Changing a minibinder against ribosomal protein bL17

The target is the bacterial large ribosomal subunit protein bL17.

Target sequence: MRHRKANKKLGRPTDQRIALLKNQVTQLLLHGKITTTEAKARATKRLAEKTITIARAGDLHAKRQAREVVNNADAFKKLFAEIAPRFKDRPGGYVRMVKLPPRRGDATPMAMIMLAED

Starting binder: DMYELVRLMQDIADRIRAFIRENPELSEAERKGLKQLINKGKDVVEKVGEANAKYLKAKRKKLLGGDQ

Predicted complex (target, then binder):
């Protein structure tokens, strides 16, 4: 049963996966687009749209909540000063996704996500 | 291929954004119209990507099916 205990410790990829997704949200906010695997793109899109929705409120509570996702100071500033105001009249759909061919080597499905235009 | 199509879409979008930036006299309606052209371009590329993904999946399944 030792492999099950090791799998339980490795079964905590949730913390590592969440950290990856937060970093990808940061990159999306900073650069407007990122390319990654399709699975990661879908998860990052969901987190980014949730974060932008929170940021639209613009108040202290929204900033506290958004800080849990966006640690980078430049991305945080851009989120509240530029990105969230851009979408104030748009109820959703802040992030677009384009499926790409599988990458060479391991045939993993790829995608690009990008901020929508207001 | 799709990577090239996405790059071309991004180049066009960047040029439209630059045009908006360089022409501050544009009305709010004109600015929105140009930005919506960018969104329509993104819509087209998304649909092509979906169609291409379906095509590649079907092609791979046929080849793995091993008929000819």
């Amino acid at each position: 049963m030792r492999h099950r205990k090791a799998n339980k410790k490795l079964g905590r990829p949730t913390d590592q996966r969440i950290a990856l997704l937060k970093n990808q949200v940061t990159q999306l906010l900073l650069h407007g687009k990122i390319t990654t695997t399709e699975a990661k793109a879908r998860a990052t899109k969901r987190l980014a749209e949730k974060t932008i929705t929170i940021a639209r409120a613009g108040d202290l509570h929204a900033k506290r909540q958004a800080r849990e996702v966006v640690n980078n100071a430049d991305a945080f500033k851009k989120l509240f000063a530029e990105i969230a105001p851009r979408f104030k009249d748009r109820p959703g759909g802040y992030v677009r996704m384009v499926k790409l061919p599988p990458r060479r080597g391991d045939a993993t499905p790829m995608a690009m996500i990008m901020l929508a235009e207001d | 291929d799709m990577y090239e199509l996405v790059r071309l879409m991004q180049d066009i979008a960047d040029r439209i954004r630059a045009f908006i930036r360089e022409n501050p006299e544009l009305s709010e309606a004109e600015r929105k119209g140009l930005k919506q052209l960018i969104n329509k371009g993104k819509d087209v590329v998304e649909k092509v990507g979906e169609a291409n993904a379906k095509y590649l999946k079907a092609k791979r399944k046929k080849l793995l099916g091993g008929d000819q």

All structures and binding effects here are computed predictions, not measurements.

The first variant is N39H. Asn39, in the binder's second helix, rests against the target's Glu117 and hydrogen bonds to its backbone. Should the binder carry this change, its predicted affinity falls sharply. No reliable bound arrangement emerges, perhaps because a histidine ring cannot reproduce the amide's hydrogen bond in that space. The starting design remains the current lead.

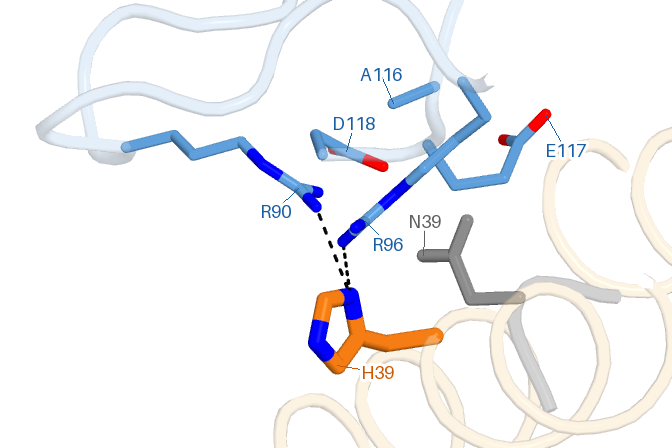
N39H beside target Arg96, Glu117 and Asp118, with the old side chain gray, the new one orange and target residues blue. The close-ups each come from a single predicted structure, whose polar contacts are dashed; only those that persist from model to model count as bonds in the text.

V6Y replaces a valine in the binder's first helix that sits against target Met112. This variant is predicted to bind far less strongly and is set aside. The model cannot place it with confidence, and tyrosine may simply be too large for the spot.

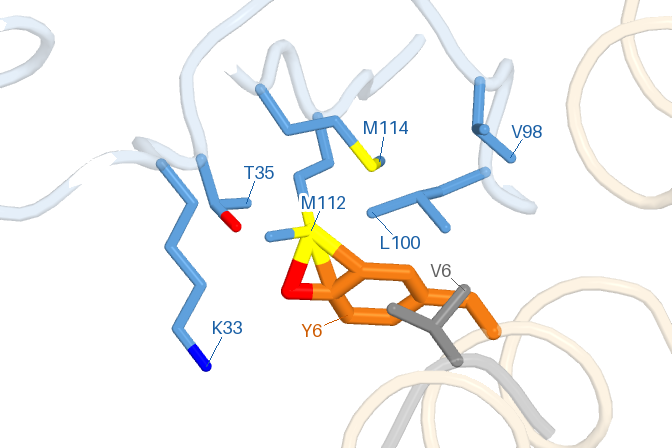
V6Y with target Val98, Leu100, Met112 and Met114.

Binder Ile38, in the second helix, leans on target Glu117. If you make I38T, predicted binding goes down steeply, so the isoleucine stays. There is no dependable complex to inspect, but a smaller, polar threonine would plausibly cover less of the glutamate's carbon chain.

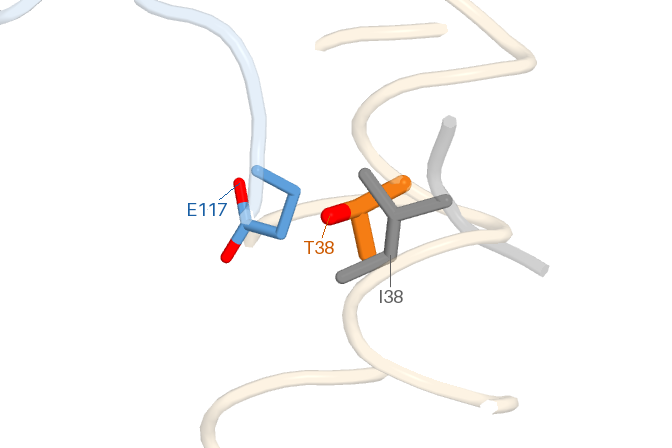
I38T laid onto the earlier design's pose, near target Glu117.

M2Q alters the start of the binder's first helix, where methionine lies against target Pro101. Checked in silico, it looks like a major downgrade and is dropped. The docking again becomes uncertain. A proline ring offers a nonpolar surface, which presumably suits methionine better than an amide.

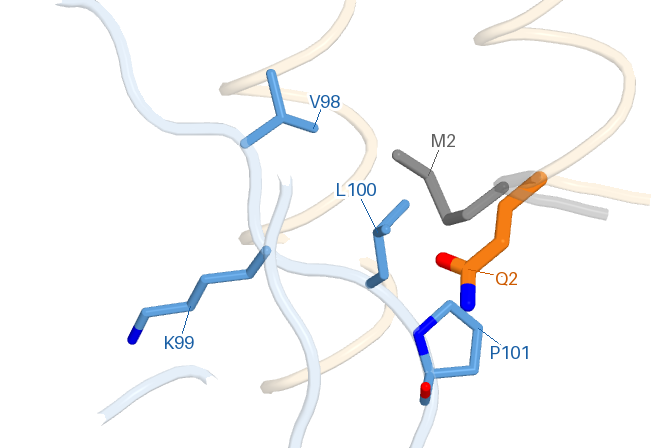
M2Q laid onto the earlier design's pose, near target Leu100 and Pro101.

Binder Gln10, in the first helix, only grazes target Lys33 and Met112. With Q10L, affinity is expected to rise. Leucine settles against both, likely because its hydrocarbon side chain suits the methionine and the lysine's carbon stem. Although binder Gln36 loses a hydrogen bond to the backbone of target Asp118, this variant becomes the current lead.

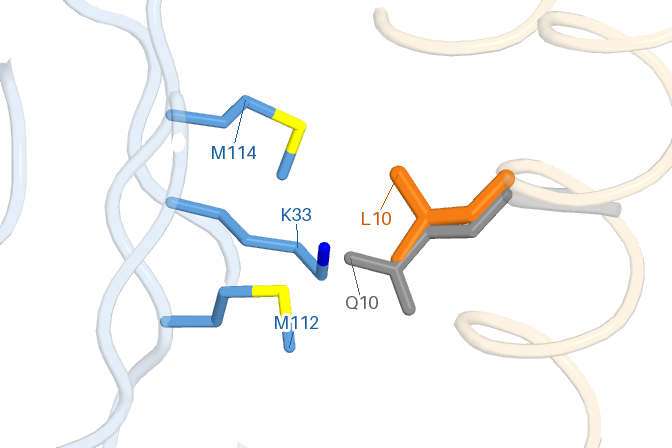
Q10L with target Lys33, Met112 and Met114.

E50D shortens a glutamate in the binder's second helix that touches target Lys99 and forms a salt bridge with it. The variant is predicted to bind about as strongly as the current lead, which is kept. Aspartate hardly reaches the lysine, and binder Lys42 loses contact with target Arg96, suggesting that neither interaction contributes much.

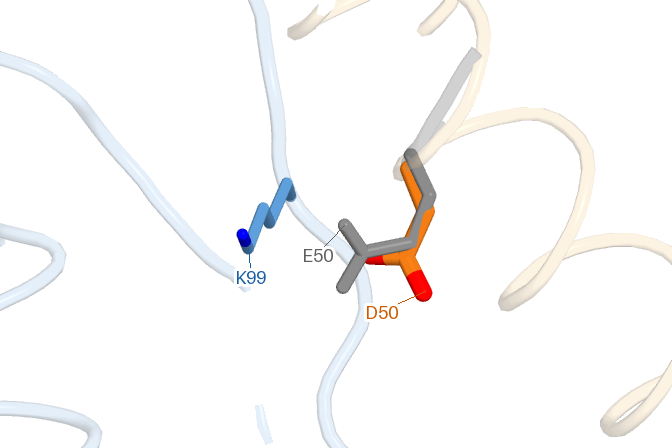
E50D beside target Lys99.

Arg17, in the binder's first helix, forms a salt bridge with target Glu117. Make R17V and modelled binding drops a long way, with no trustworthy placement on the target. Valine has neither the reach nor the charge to pair with the glutamate, which may explain the loss. Arginine is retained.

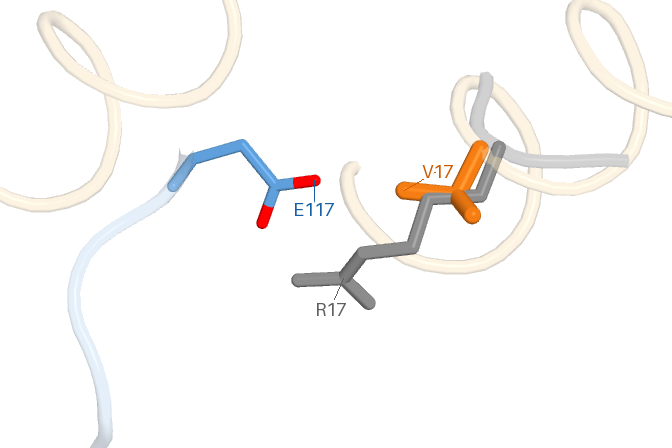
R17V laid onto the earlier design's pose, near target Glu117.

D11N/E46I changes two binder positions. Asp11 has no consistent target contact, while Glu46, in the second helix, touches target Arg96 and Met97 and forms a salt bridge with that arginine. In silico, the pair looks like an upgrade, and both changes enter the current lead. Asn11 still makes no lasting contact. Ile46 gives up the salt bridge but touches the same residues plus Val98, while binder Lys42 comes away from Arg96. Added nonpolar contact with this target strand is a plausible reason, though neither change is tested alone.

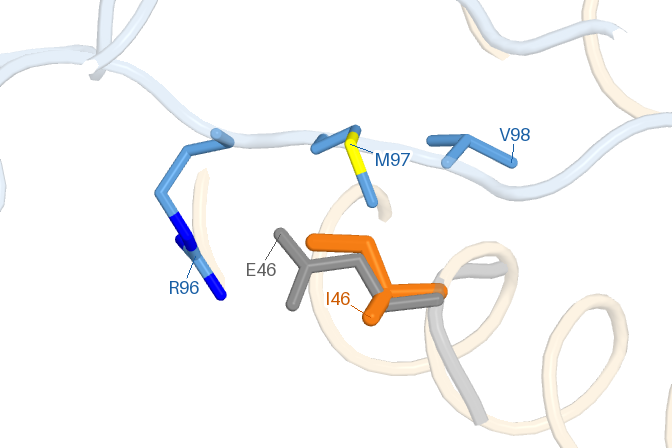
E46I with target Arg96, Met97 and Val98.

L10T/I38L alters binder Leu10, which lies against target Lys33 and Met112, and Ile38, which touches target Glu117. Should the binder carry both, its affinity is predicted to fall. Thr10 keeps Lys33 but loses Met112, while Leu38 still meets Glu117. The binder's Lys35 also loses contact with Glu117, and its Ile46 with Val98. Thinner nonpolar packing may be responsible, but the two effects cannot be separated. Neither change is kept.

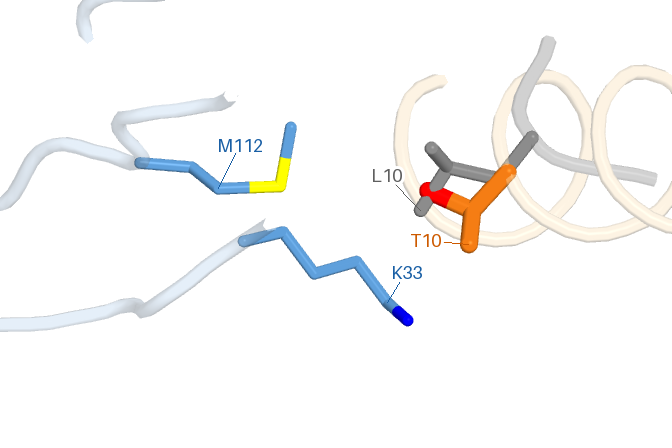
L10T with target Lys33 and Met112.

A53T enlarges an alanine in the binder's second helix that touches target Lys99. This variant is expected to bind less strongly, so alanine stays. Threonine touches the same lysine, and the contacts do not explain the decline.

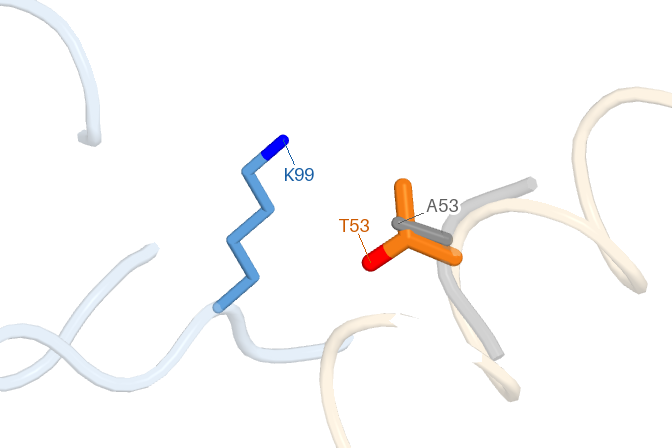
A53T beside target Lys99.

Binder Lys35, in the second helix, rests on target Glu117. If you make K35R, predicted binding stays about where it is. Arginine keeps that contact and also meets target Asp118 in a salt bridge. Either basic side chain seems to suit this acidic end of the target, and the current lead keeps lysine.

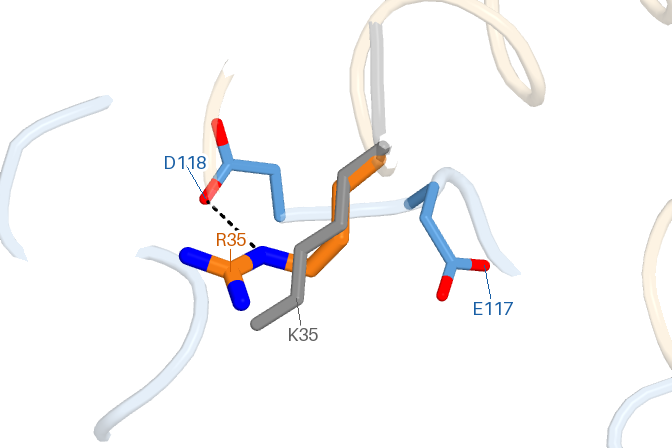
K35R with target Glu117 and Asp118.

K42E reverses a charge in the binder's second helix. Lys42 touches target Met114, hydrogen bonds to the backbone of Leu115 and forms a salt bridge with Glu117. Computationally, the change looks like a downgrade and is not adopted. Glu42 keeps Met114 and pairs with target Arg96 instead. The binder's first helix swaps partners too: Val6 moves from Met112 to Leu100, Leu10 from Lys33 to Met114, Met9 loses Met114, and Asp14 pairs with Lys33. An acid near Glu117 may unsettle the fit without adding enough in return.

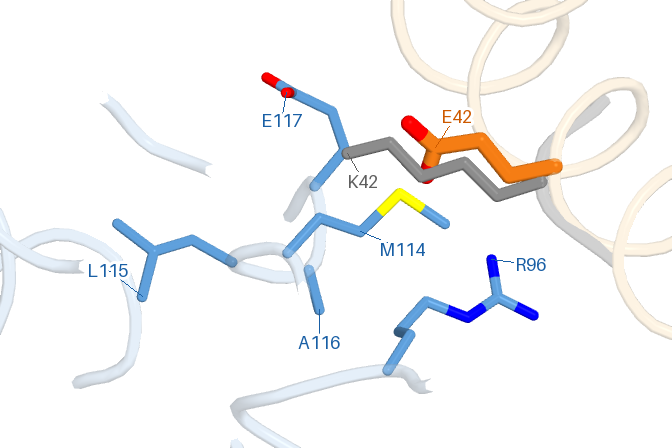
K42E with target Arg96, Met114, Leu115 and Glu117.

K42W replaces the same binder lysine, with its contacts to target Met114, Leu115 and Glu117. With this change, predicted affinity rises. Tryptophan forfeits the hydrogen bond and salt bridge but spreads across target Val98, Met112 and Met114, while binder Met9 loses Met114. Covering that nonpolar patch with a broad ring appears to outweigh the lost polar contacts. This is the new current lead.

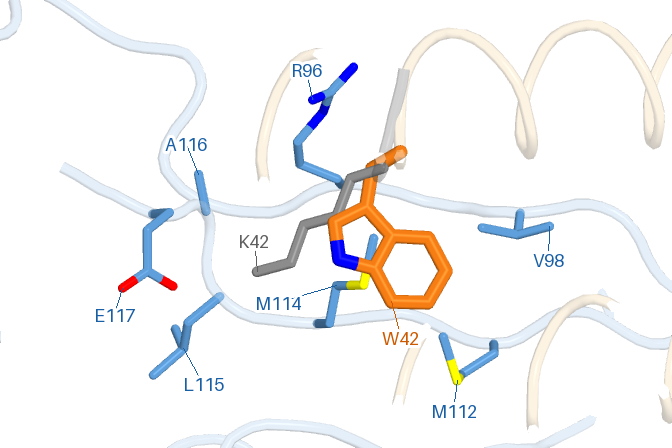
K42W with target Val98, Met112, Met114 and Glu117.

Next is I46F, where the binder's isoleucine now sits against target Arg96 and Val98. The variant is predicted to bind less strongly and is left behind. Phenylalanine only brushes Met97 and Val98, although binder Trp42 picks up Arg96. The flat ring apparently fits this strand less well than the branched chain does.

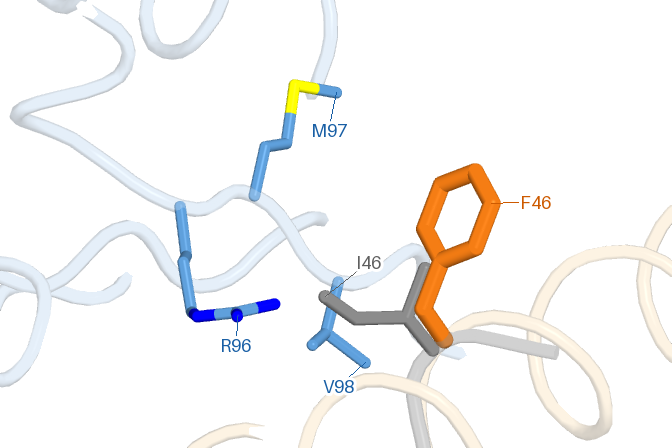
I46F with target Arg96, Met97 and Val98.

L10V/K35R changes binder Leu10, against target Lys33 and Met112, and Lys35, which in this lead touches Glu117 and forms a salt bridge with Asp118. Make both and computed binding is essentially unchanged. Val10 keeps both partners, and Arg35 keeps the salt bridge but not the Glu117 contact. Preserving the nonpolar character of one position and the charge of the other seems sufficient. The current lead stands.

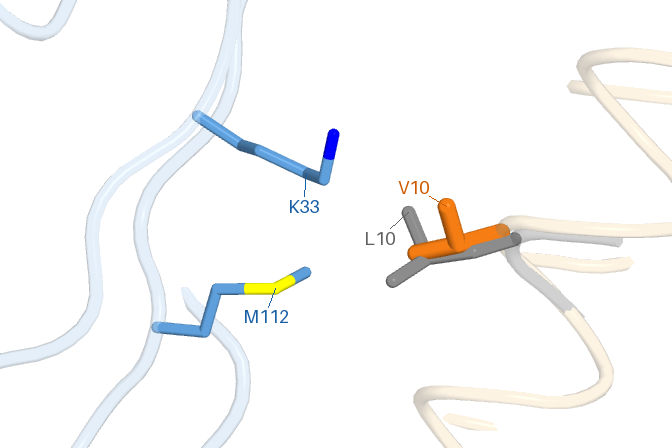
L10V with target Lys33 and Met112.

K35M/I46V alters that same binder lysine beside target Glu117 and Asp118, along with Ile46 against target Arg96 and Val98. Checked in silico, it looks like a step down and is not kept. Met35 touches Glu117 but cannot form the salt bridge, and Val46 merely skims the strand. Binder Asn39 and Trp42 gain contact with Arg96, while Leu10 loses Met112 and Glu50 loses its salt bridge to Lys99. The missing charge, the shorter side chain or both could be responsible.

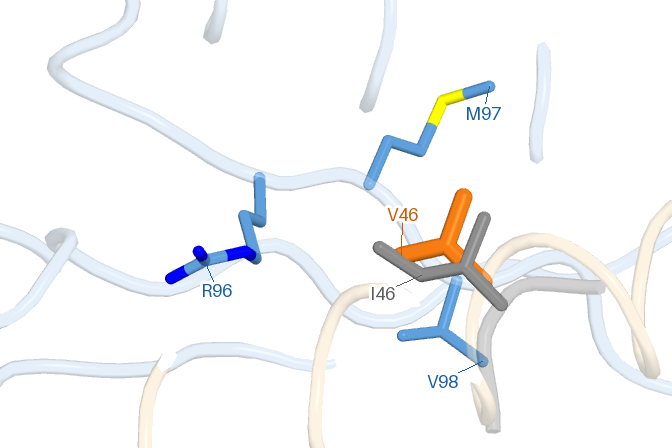
I46V with target Arg96, Met97 and Val98.

Y3F removes the hydroxyl from a tyrosine in the binder's first helix that lies on target Leu100 and Pro101 and hydrogen bonds to the proline's backbone. Affinity is expected to hold steady. Phenylalanine keeps both ring contacts without the hydrogen bond, so the hydroxyl seems dispensable. Elsewhere, binder Leu10 loses Met112, Leu56 loses Pro101 and Glu50 loses its salt bridge. The current lead keeps tyrosine.

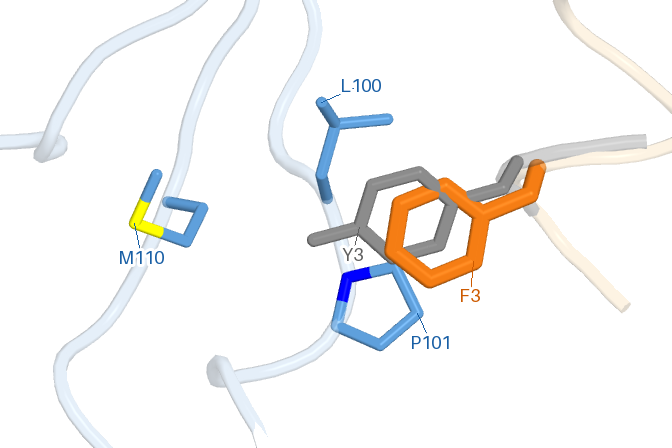
Y3F with target Leu100, Pro101 and Met110.

The best design overall carries Q10L/D11N/K42W/E46I. It is predicted to bind far better than the starting binder, with a confidently modelled interface.

Final binder: DMYELVRLMLNIADRIRAFIRENPELSEAERKGLKQLINKGWDVVIKVGEANAKYLKAKRKKLLGGDQ

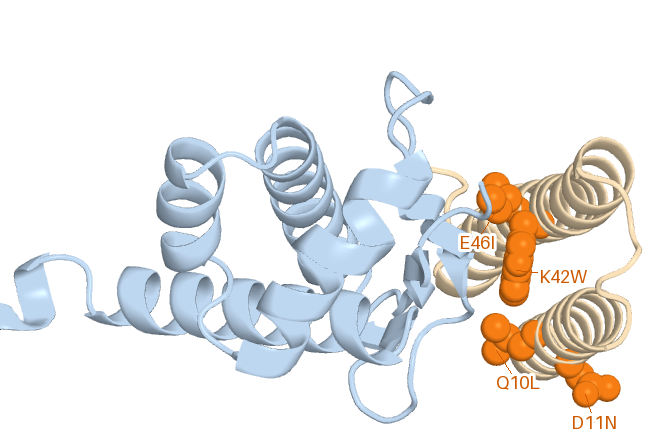
The whole final complex, with the target pale blue, the binder pale orange and side chains that differ from the start as orange spheres.

Against this target, the predictions favor nonpolar coverage of the strands bearing Val98, Met112 and Met114. On the binder, that means tryptophan at 42, leucine or possibly valine at 10, a compact valine at 6, and isoleucine at 46, where phenylalanine and valine make looser contact. Around target Leu100 and Pro101, they favor methionine at binder position 2 and an aromatic ring at 3.

At the target's acidic end, Glu117 and Asp118, the predictions favor keeping binder Arg17, Ile38 and Asn39, with lysine or arginine at 35. Binder Asp43 pairs with target Arg96 but is untested, while the salt bridge from Glu50 appears expendable. The changes to avoid are a bulky ring at 6, histidine at 39, an acid at 42, loss of the arginine at 17, and polar replacements such as glutamine at 2 or threonine at 38 or 53.